Side-chain substitutions in a minibinder against thymidylate synthase

The target is thymidylate synthase from an unclassified Mucilaginibacter, possibly a single domain of the protein: MPNSTPQVFNPDTIIQRNESRFLASQLGTETVMMDMDSGDYLGINSVASDMWALLEQPIKVETLIKNMVEMYDVSEEVCRAEVDAFLPKMFAQNMLIVKDAA

The starting design is an 83-residue minibinder: NKKWANPFKFGIYIVRVKASAKKIKKTVDEGDIKKLKKLIKEILKELKRELKKSKKKKDKKSIEKRLKKMLEIIIELIERLMQ

Modelled complex:
Amino acid sequence: MPNSTPQVFNPDTIIQRNESRFLASQLGTETVMMDMDSGDYLGINSVASDMWALLEQPIKVETLIKNMVEMYDVSEEVCRAEVDAFLPKMFAQNMLIVKDAA
Amino acid sequence: NKKWANPFKFGIYIVRVKASAKKIKKTVDEGDIKKLKKLIKEILKELKRELKKSKKKKDKKSIEKRLKKMLEIIIELIERLMQ
């Protein structure tokens, strides 16, 4: 994970998809969306589409990882590594809202 | 009954278009459907030009499917904003 990235995602971080910013629709098992502020069009593959669905409601990163492991034949270690690498990319595309812990 | 992916990887791709959502939103606010349809045609032309730059046949077909879906999303946005 990049040390210089301003947003850090730890297991207790609560995140949600930025629903109001994106108009999204499924294309097969993938998702196509428009960023209504930037005018960019985004597509995400099947694995990321399943994550996008799990982010409909606020969720802890740790819970997100557990749900993905339950859904996919993948080890928790591999899933955690991939999620940790992908969350900063989603954040950079304004796809995530980070919620404060209560 | 778990899914599998080989490899298990998250993927994202970005297609940038010069005609932005801001232009679409402004045109919808003005209520000019004819102008909005013309803007959508220009967006489609821009995306088709980006498709012609693709070097792989497989990439072109994937991009074309995404372009069609993006047009559907734009139409849905227009319909929602015009209500």

All structures and binding outcomes described here are computed predictions, and none has been measured.

The site has three parts. Target helices form a largely hydrophobic pocket, lined by V47, A48, M51, M68, Y72, C79, V83 and F86, which receives binder F8 and F10. Target Y41 to N45 offers a backbone edge that pairs with the binder's strand, G11 to V15. Beside it, the target sheet bearing L23, L27, V32, M34 and Y41 faces the binder's third helix. Each variant is built on the running best, initially the starting design, and all substitutions are in the binder.

1. F8M/K9L/G11W/K22V centres on the loop entering the strand. F8 lies against target V47, M68 and Y72, K9 forms a salt bridge with target E82, G11 hydrogen-bonds to target N45, and K22 grazes target M36 and D37. The variant is predicted to engage the target less strongly than the running best does. It cannot be placed reliably, so contacts offer no explanation, although tryptophan may be too bulky where glycine approaches the target backbone.

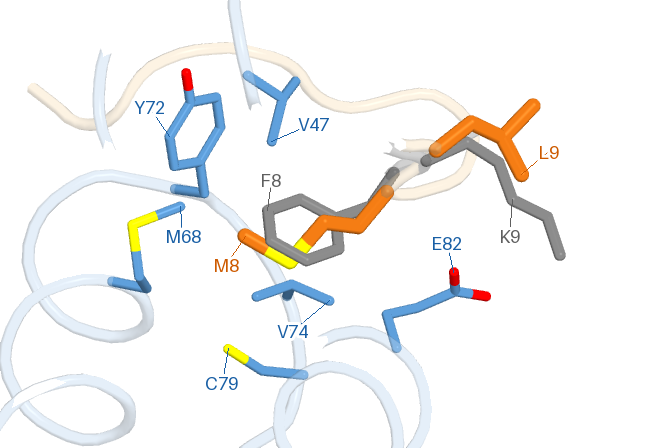
F8M and K9L with target V47, M68, Y72 and E82; in close-ups, old side chains are gray, new ones orange and target residues blue. Here and below, any dashes link polar atoms that lie close in one sampled model; the text follows the consensus of the predictions, so the two can differ.

2. In F10K/K22E/K65L, the outgoing F10 sits among target V47, M51, M68 and F86, while K22 is peripheral and K65 has no stable contact. Checked in silico, this looks like a downgrade. No dependable binding geometry emerges. The cost of putting a charged lysine into a hydrophobic pocket is a plausible cause, though it is not isolated.

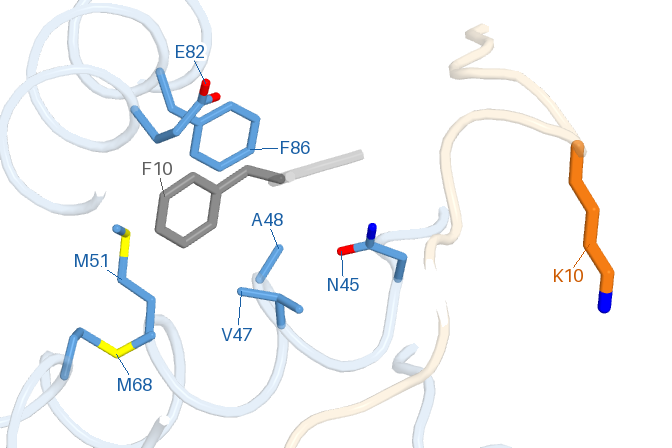
F10K, overlaid on the earlier design's pose, with target V47, M51, M68 and F86.

3. K2H/F10W/V15A/I73A replaces the same pocket residue, along with K2, which contacts target V69 to D73, V15, which pairs with the backbone of target Y41, and I73, which brushes target S25. Once these substitutions are introduced, the predicted interaction weakens. The binder's placement is uncertain. Tryptophan may fit the pocket poorly, and the alanines may remove useful packing.

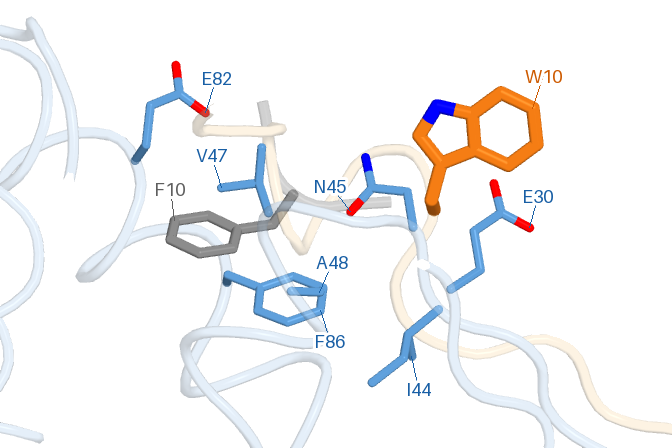
F10W, overlaid on the earlier design's pose, with target V47, A48, E82 and F86.

4. I12T/I14T/M70V alters three hydrophobic residues: I12 touches target I44, F86 and M95, I14 touches target D40, L42 and Q93, and M70 touches target V32 and Y41. The set leaves the modelled hold on the target about as it was. The binder shifts, with T12 only skimming the surface, T14 keeping target D40 and V70 keeping target Y41. Strand pairing depends on the backbone, which may explain why threonine, a good strand former, is tolerated. The substitutions are not kept.

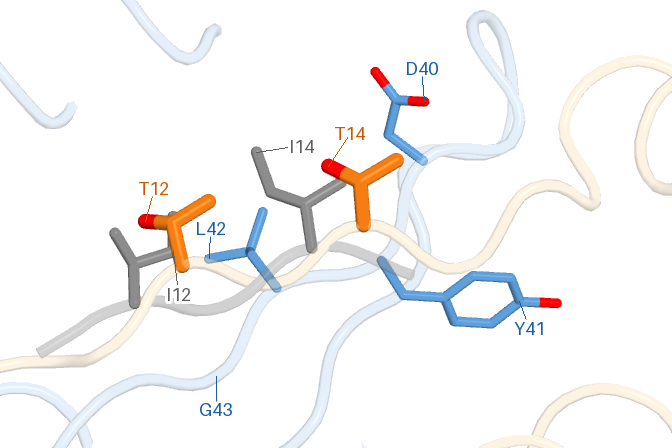
I12T and I14T with target D40 to G43, the old binder overlaid on the new pose.

5. V17Q/K65E/R66I changes the loop after the strand, where V17 rests on target Y41, and the third helix, where K65 has no stable partner and R66 forms a salt bridge with target E30. The variant is predicted to engage the target far more strongly than the running best does. Q17 keeps the tyrosine contact and adds a backbone hydrogen bond to target D40. E65 and I66 both meet target L27, while binder I73 and E76 gain target M34 and L23, respectively. Trading a salt bridge for nonpolar contact may seat the helix better on the sheet, but no single substitution can be credited. All three are carried forward.

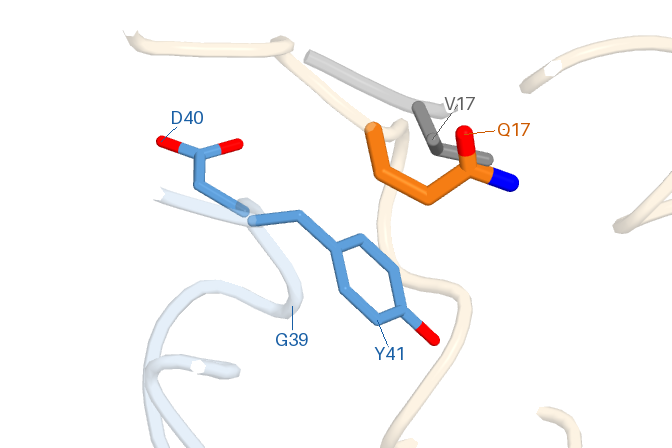
V17Q with target G39, D40 and Y41.

6. K3E/F10G/Y13F replaces K3, which forms a salt bridge with target D50, the pocket residue F10, and Y13, which pairs with target G43. In silico, the result looks like a downgrade. E3 loses the salt bridge and G10 makes no lasting contact, whereas F13 keeps the pairing and adds target L42. Removal of the pocket side chain is the likeliest cause.

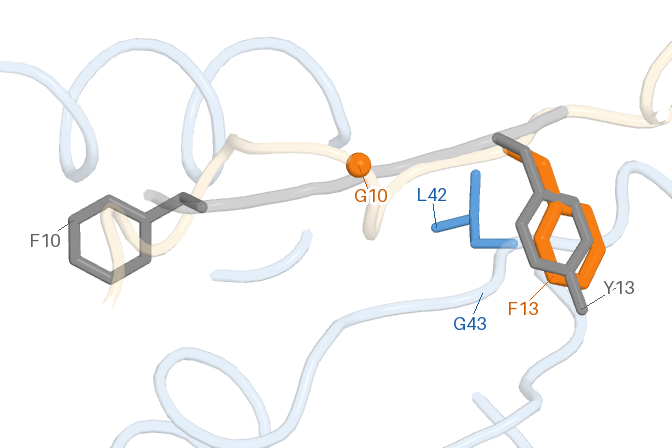
F10G and Y13F with target L42 and G43, the old binder overlaid on the new pose.

7. K2E/K3Q/Y13H/I73V changes both lysines beside target M71 and Y72, the strand residue opposite target G43, and I73, which now spans target L23, S25 and V32 to M34. With these in place, the computed interaction weakens sharply. E2 and Q3 disengage, H13 keeps only its backbone bond, and V73 reaches just target L23 and M34. Thinner helix packing and a released N-terminus probably act together.

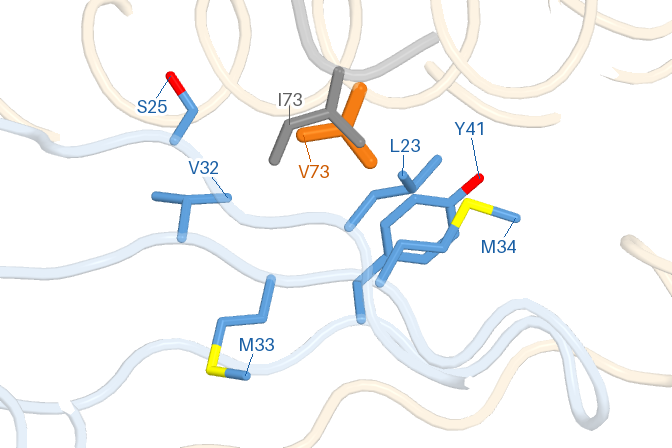
I73V with target L23, S25, V32, M33, M34 and Y41.

8. F8Y/K9E/I12V/Y13F involves F8 in the pocket, K9 opposite target E82, I12 against target I44 and F86, and Y13 beside target G43. It leaves the predicted hold looser than that of the running best. Y8 moves to target F86 and K89, E9 loses the salt bridge, and V12 retains little contact, although F13 adds target V32 and L42. The pocket may disfavor a hydroxyl, and target E82 may repel the new glutamate.

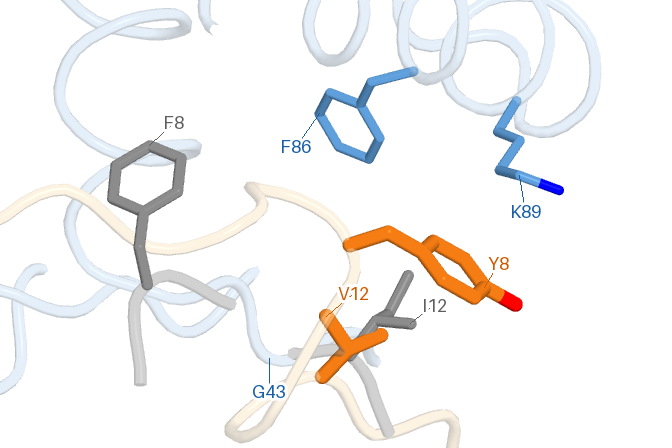
F8Y and I12V with target G43, F86 and K89, the old binder overlaid on the new pose.

9. In P7K/I12L/I73L/L77F, P7 has no stable contact, I12 meets target I44 and F86, I73 lies across the target sheet, and L77 meets target L23 and M34. The variant is predicted to engage the target more strongly than the running best does. L12 adds target L42, L73 exchanges target S25 for A24 and Y41, and F77 covers target M34 and M36. K7 stays free, while binder A21 gains a backbone hydrogen bond with target S38. The gain probably reflects a closer fit of the reshaped hydrophobic side chains. All four substitutions are carried forward.

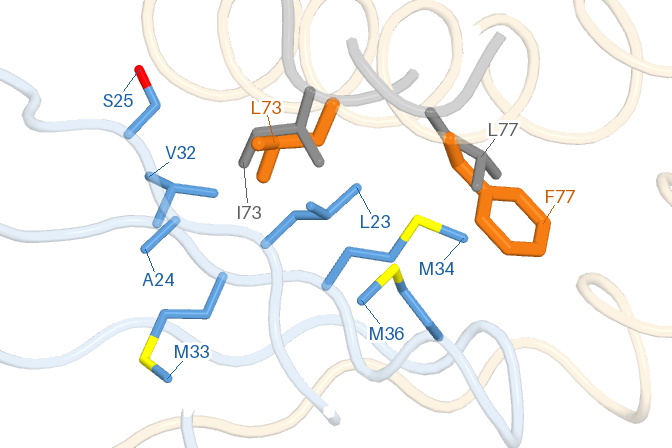
I73L and L77F with target L23, A24, V32, M34 and M36.

10. L12D/K18M/R80N replaces L12, which contacts target L42, I44 and F86, K18, which grazes target D40, and R80, which rests on target L23. By computation, this looks like a large downgrade. D12 and M18 have no stable partners, and N80 makes only glancing contact. Since threonine is tolerated at position 12 in variant 4, the problem may be aspartate's charge and poor strand propensity more than lost packing.

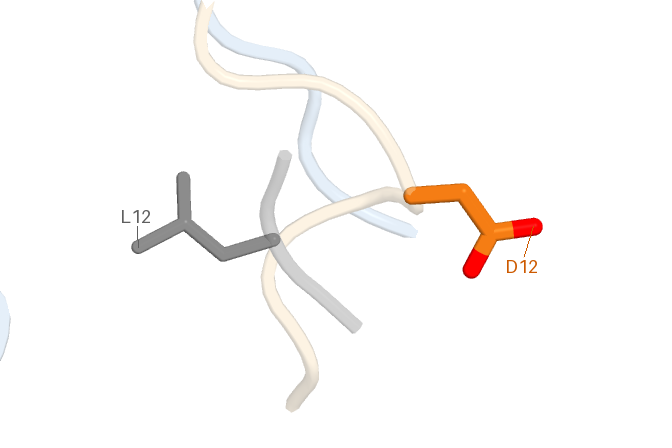
L12D, with the old binder overlaid on the new pose and no target residue near enough to draw.

11. K2N/F8V/F77I changes K2 beside target V69 to D73, F8 in the pocket and F77 over target M34 and M36. Once it is introduced, the modelled interaction weakens greatly. N2 detaches, and binder K3 loses its salt bridge. V8 no longer reaches target M68, and I77 trades target M36 for L23. The smaller, beta-branched side chains may fill both hydrophobic sites less well.

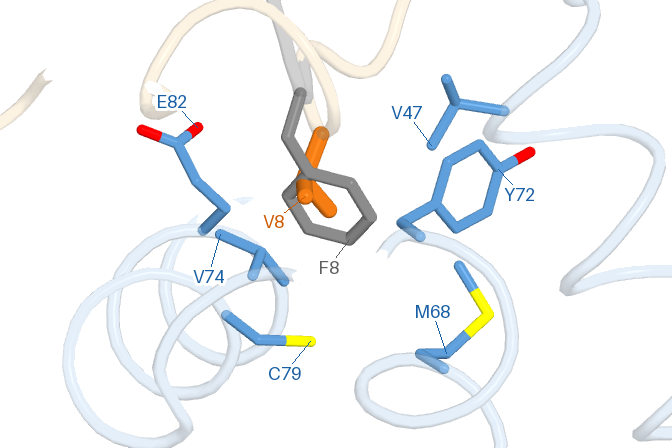
F8V with target V47, M68, Y72, V74, C79 and E82.

12. K3M/K69F/E76Y/F77V replaces K3, the partner of target D50, and three helix residues: K69 bonds to the backbone of target Q26 and touches target L27 and V32, E76 touches target L23, and F77 covers target M34 and M36. The set leaves the predicted hold far looser. With no reliable placement, the cause is unresolved, though redistributing bulk along the helix could spoil its fit to the sheet.

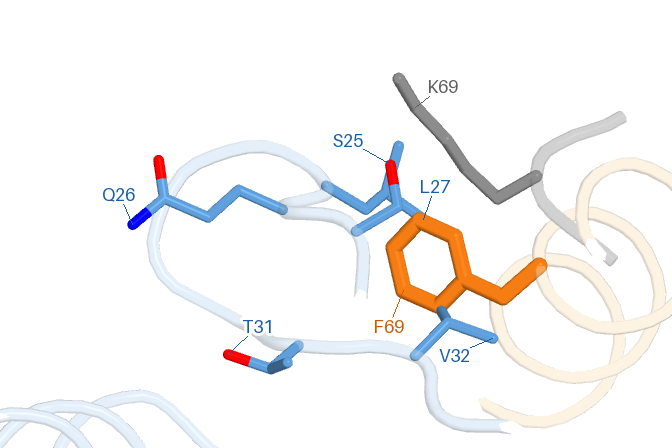
K69F, overlaid on the earlier design's pose, with target S25, Q26, L27 and V32.

13. F10S/E65R/F77Q alters F10 in the pocket, E65 against target L27 and F77 against target M34 and M36. The variant is expected to engage the target far less strongly than the running best does. Its position on the target is uncertain. Exchanging both phenylalanines for polar residues probably removes hydrophobic burial from separate parts of the site at once.

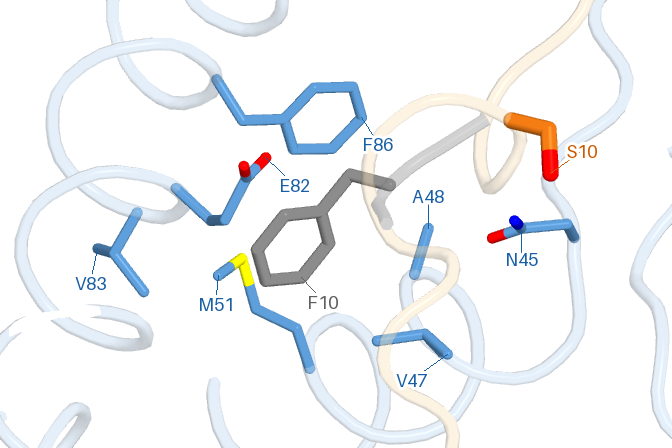
F10S, overlaid on the earlier design's pose, with target V47, M51, V83 and F86.

14. In K2L/F8M/K18L, the outgoing residues contact target V69 to D73, the pocket and, faintly, target D40, respectively. Checked in silico, this looks like a marked downgrade. L2 disengages, M8 keeps target M68, Y72, V74 and C79 but loses V47 and E82, and L18 meets target Y41. Binder R16 also loses its salt bridge to target D40. Incomplete pocket filling and a disturbed loop after the strand may both contribute.

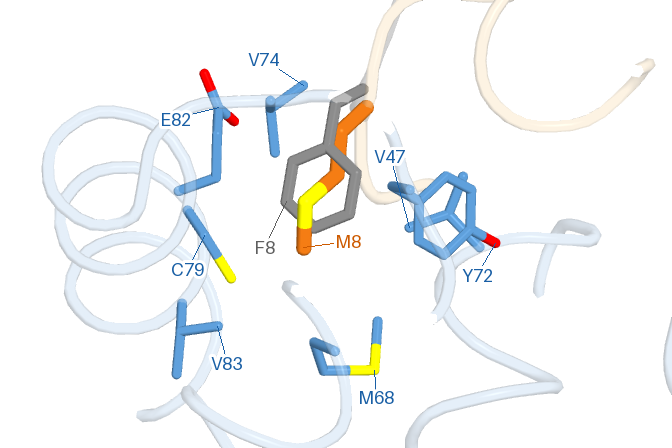
F8M with target V47, M68, Y72, V74, C79 and E82.

15. K2L/F8M/F10Y/I66F changes K2 beside target V69 to D73, both pocket phenylalanines, and I66 on target L27. With these introduced, the predicted interaction weakens. The loop changes register: Y10 leaves the pocket, M8 takes its place by target A48, M51 and F86, and binder W4 moves against target V47, M68 and Y72. F66 adds target V32. As in variant 8, the pocket appears to exclude tyrosine, and the rearrangement may only partly compensate.

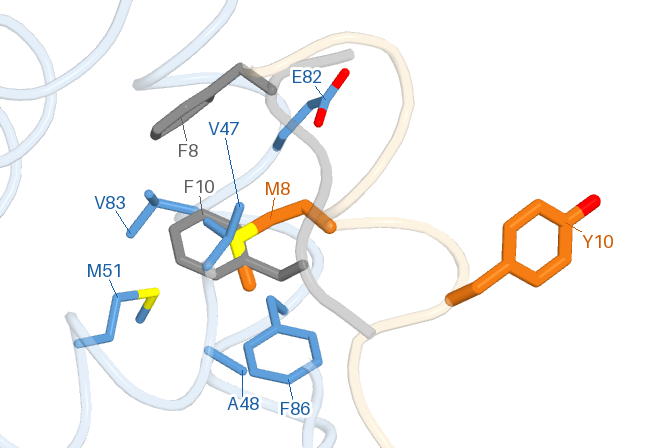
F8M and F10Y with target V47, A48, M51 and F86, the old binder overlaid on the new pose.

16. R16K/A19E/F77R replaces R16, salt-bridged to target D40, A19, which brushes target S38, and F77 on target M34 and M36. It leaves the computed hold much looser than that of the running best. K16 preserves the salt bridge, but E19 and R77 make no stable contact, and binder S20 and A21 lose hydrogen bonds to target G39 and S38, respectively. Arginine likely suits the methionine patch poorly, and glutamate may be unwelcome near target D37 and D40.

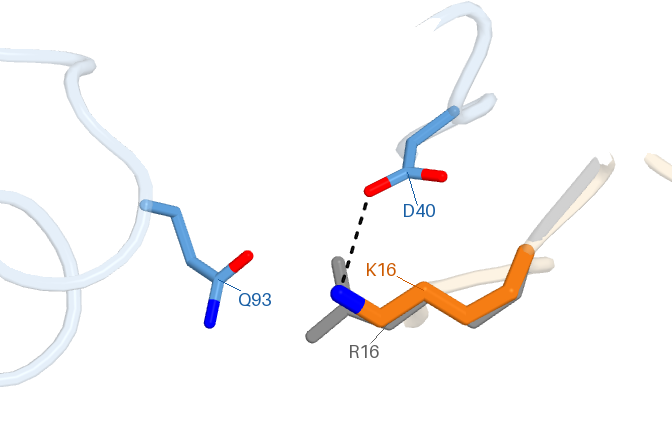
R16K with target D40 and Q93.

17. K2G/Y13F/V15W/E76R involves K2 beside target V69 to D73, the strand residues paired with target G43 and Y41, and E76 on target L23. The variant is predicted to engage the target about as strongly as the running best does. G2 and binder K3 lose contacts, but strand pairing persists, W15 lies along target Y41 to G43, and R76 bonds to the backbone of target A24. Either the gains offset the losses or the N-terminal contacts matter little. The variant is not kept.

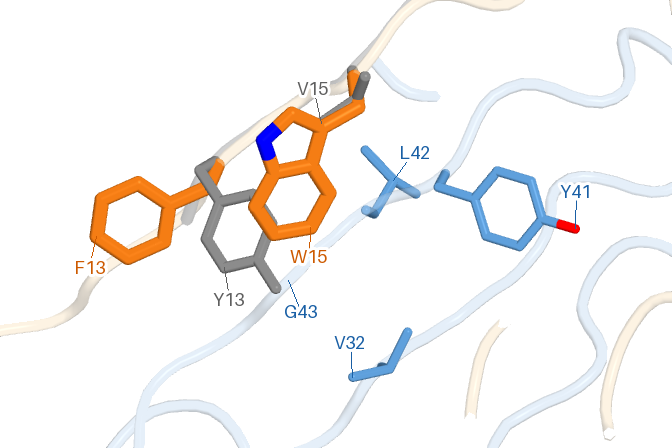
V15W and Y13F with target V32, Y41, L42 and G43.

18. F8L/F10L/E76L puts leucine in place of both pocket phenylalanines and of E76, which touches target L23. In silico, it looks like a wash. L8 and L10 retain their pocket contacts apart from target M68, while L76 only grazes target L23. The pocket therefore seems to accept a suitably shaped aliphatic side chain in place of a ring. The running best is unchanged.

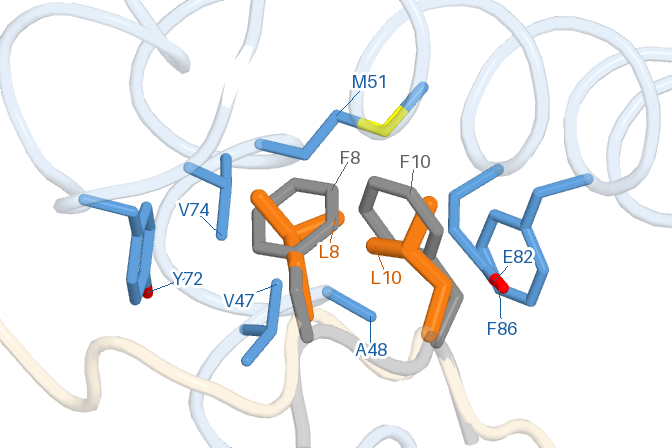
F10L and F8L with target V47, M51, Y72, V74 and F86.

19. R16Q/K18E/M70L/E76D changes R16 and K18 near target D40, M70 against target V32 and Y41, and E76 against target L23. Once it is introduced, the modelled interaction weakens substantially. Q16 loses the salt bridge, L70 loses target V32, E18 and D76 make only faint contact, and binder A21 parts from target S38. Because valine at position 70 loses the same contact in variant 4 without evident cost, the more negative loop beside target D40 is the likelier cause.

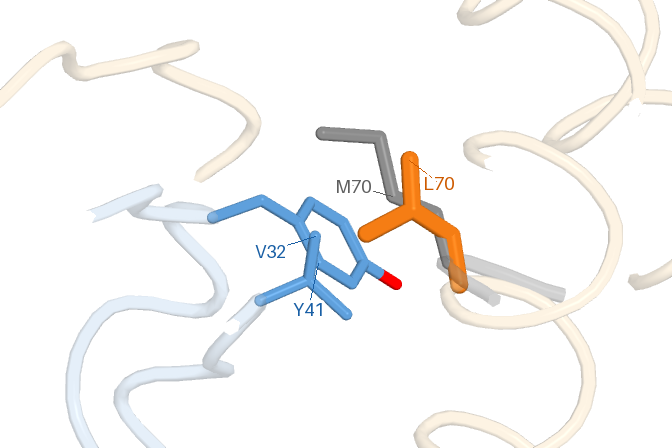
M70L with target V32 and Y41.

The best design overall is variant 9, which carries P7K/I12L/V17Q/K65E/R66I/I73L/L77F. It is predicted to bind far better than the starting design, and its interface is modelled with confidence.

Its sequence is: NKKWANKFKFGLYIVRQKASAKKIKKTVDEGDIKKLKKLIKEILKELKRELKKSKKKKDKKSIEEILKKMLELIIEFIERLMQ

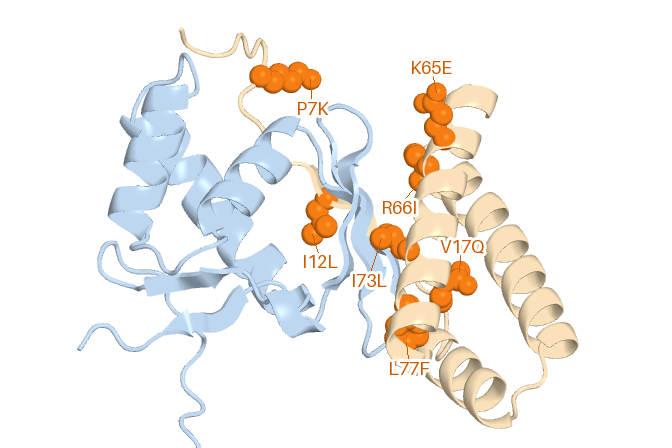
The final complex, with the target in pale blue, the binder in pale orange and side chains that differ from the start as orange spheres.

For this target, the predictions favor sizeable nonpolar side chains at binder positions 8 and 10. Phenylalanine or leucine serves, whereas every variant with a polar, charged or very small residue there fares worse, as do those with valine or methionine at 8 or tryptophan at 10. Along the strand, they favor intact backbone pairing, with glycine retained at 11 and an uncharged residue such as leucine at 12. The following loop does best with a positive residue at 16 facing target D40, glutamine at 17, and no added acid at 18 or 19. The lysines at binder positions 2 and 3 make contacts that appear replaceable.

Both predicted improvements include closer nonpolar contact between the third helix and the target sheet, although the substitutions come in groups and their individual shares remain inferred. The favored helix offers isoleucine at 66 to target L27, leucine at 73 to target L23, V32, M34 and Y41, and phenylalanine at 77 to target M34 and M36. The predictions argue against shrinking position 73 and against a smaller, polar or charged residue at 77.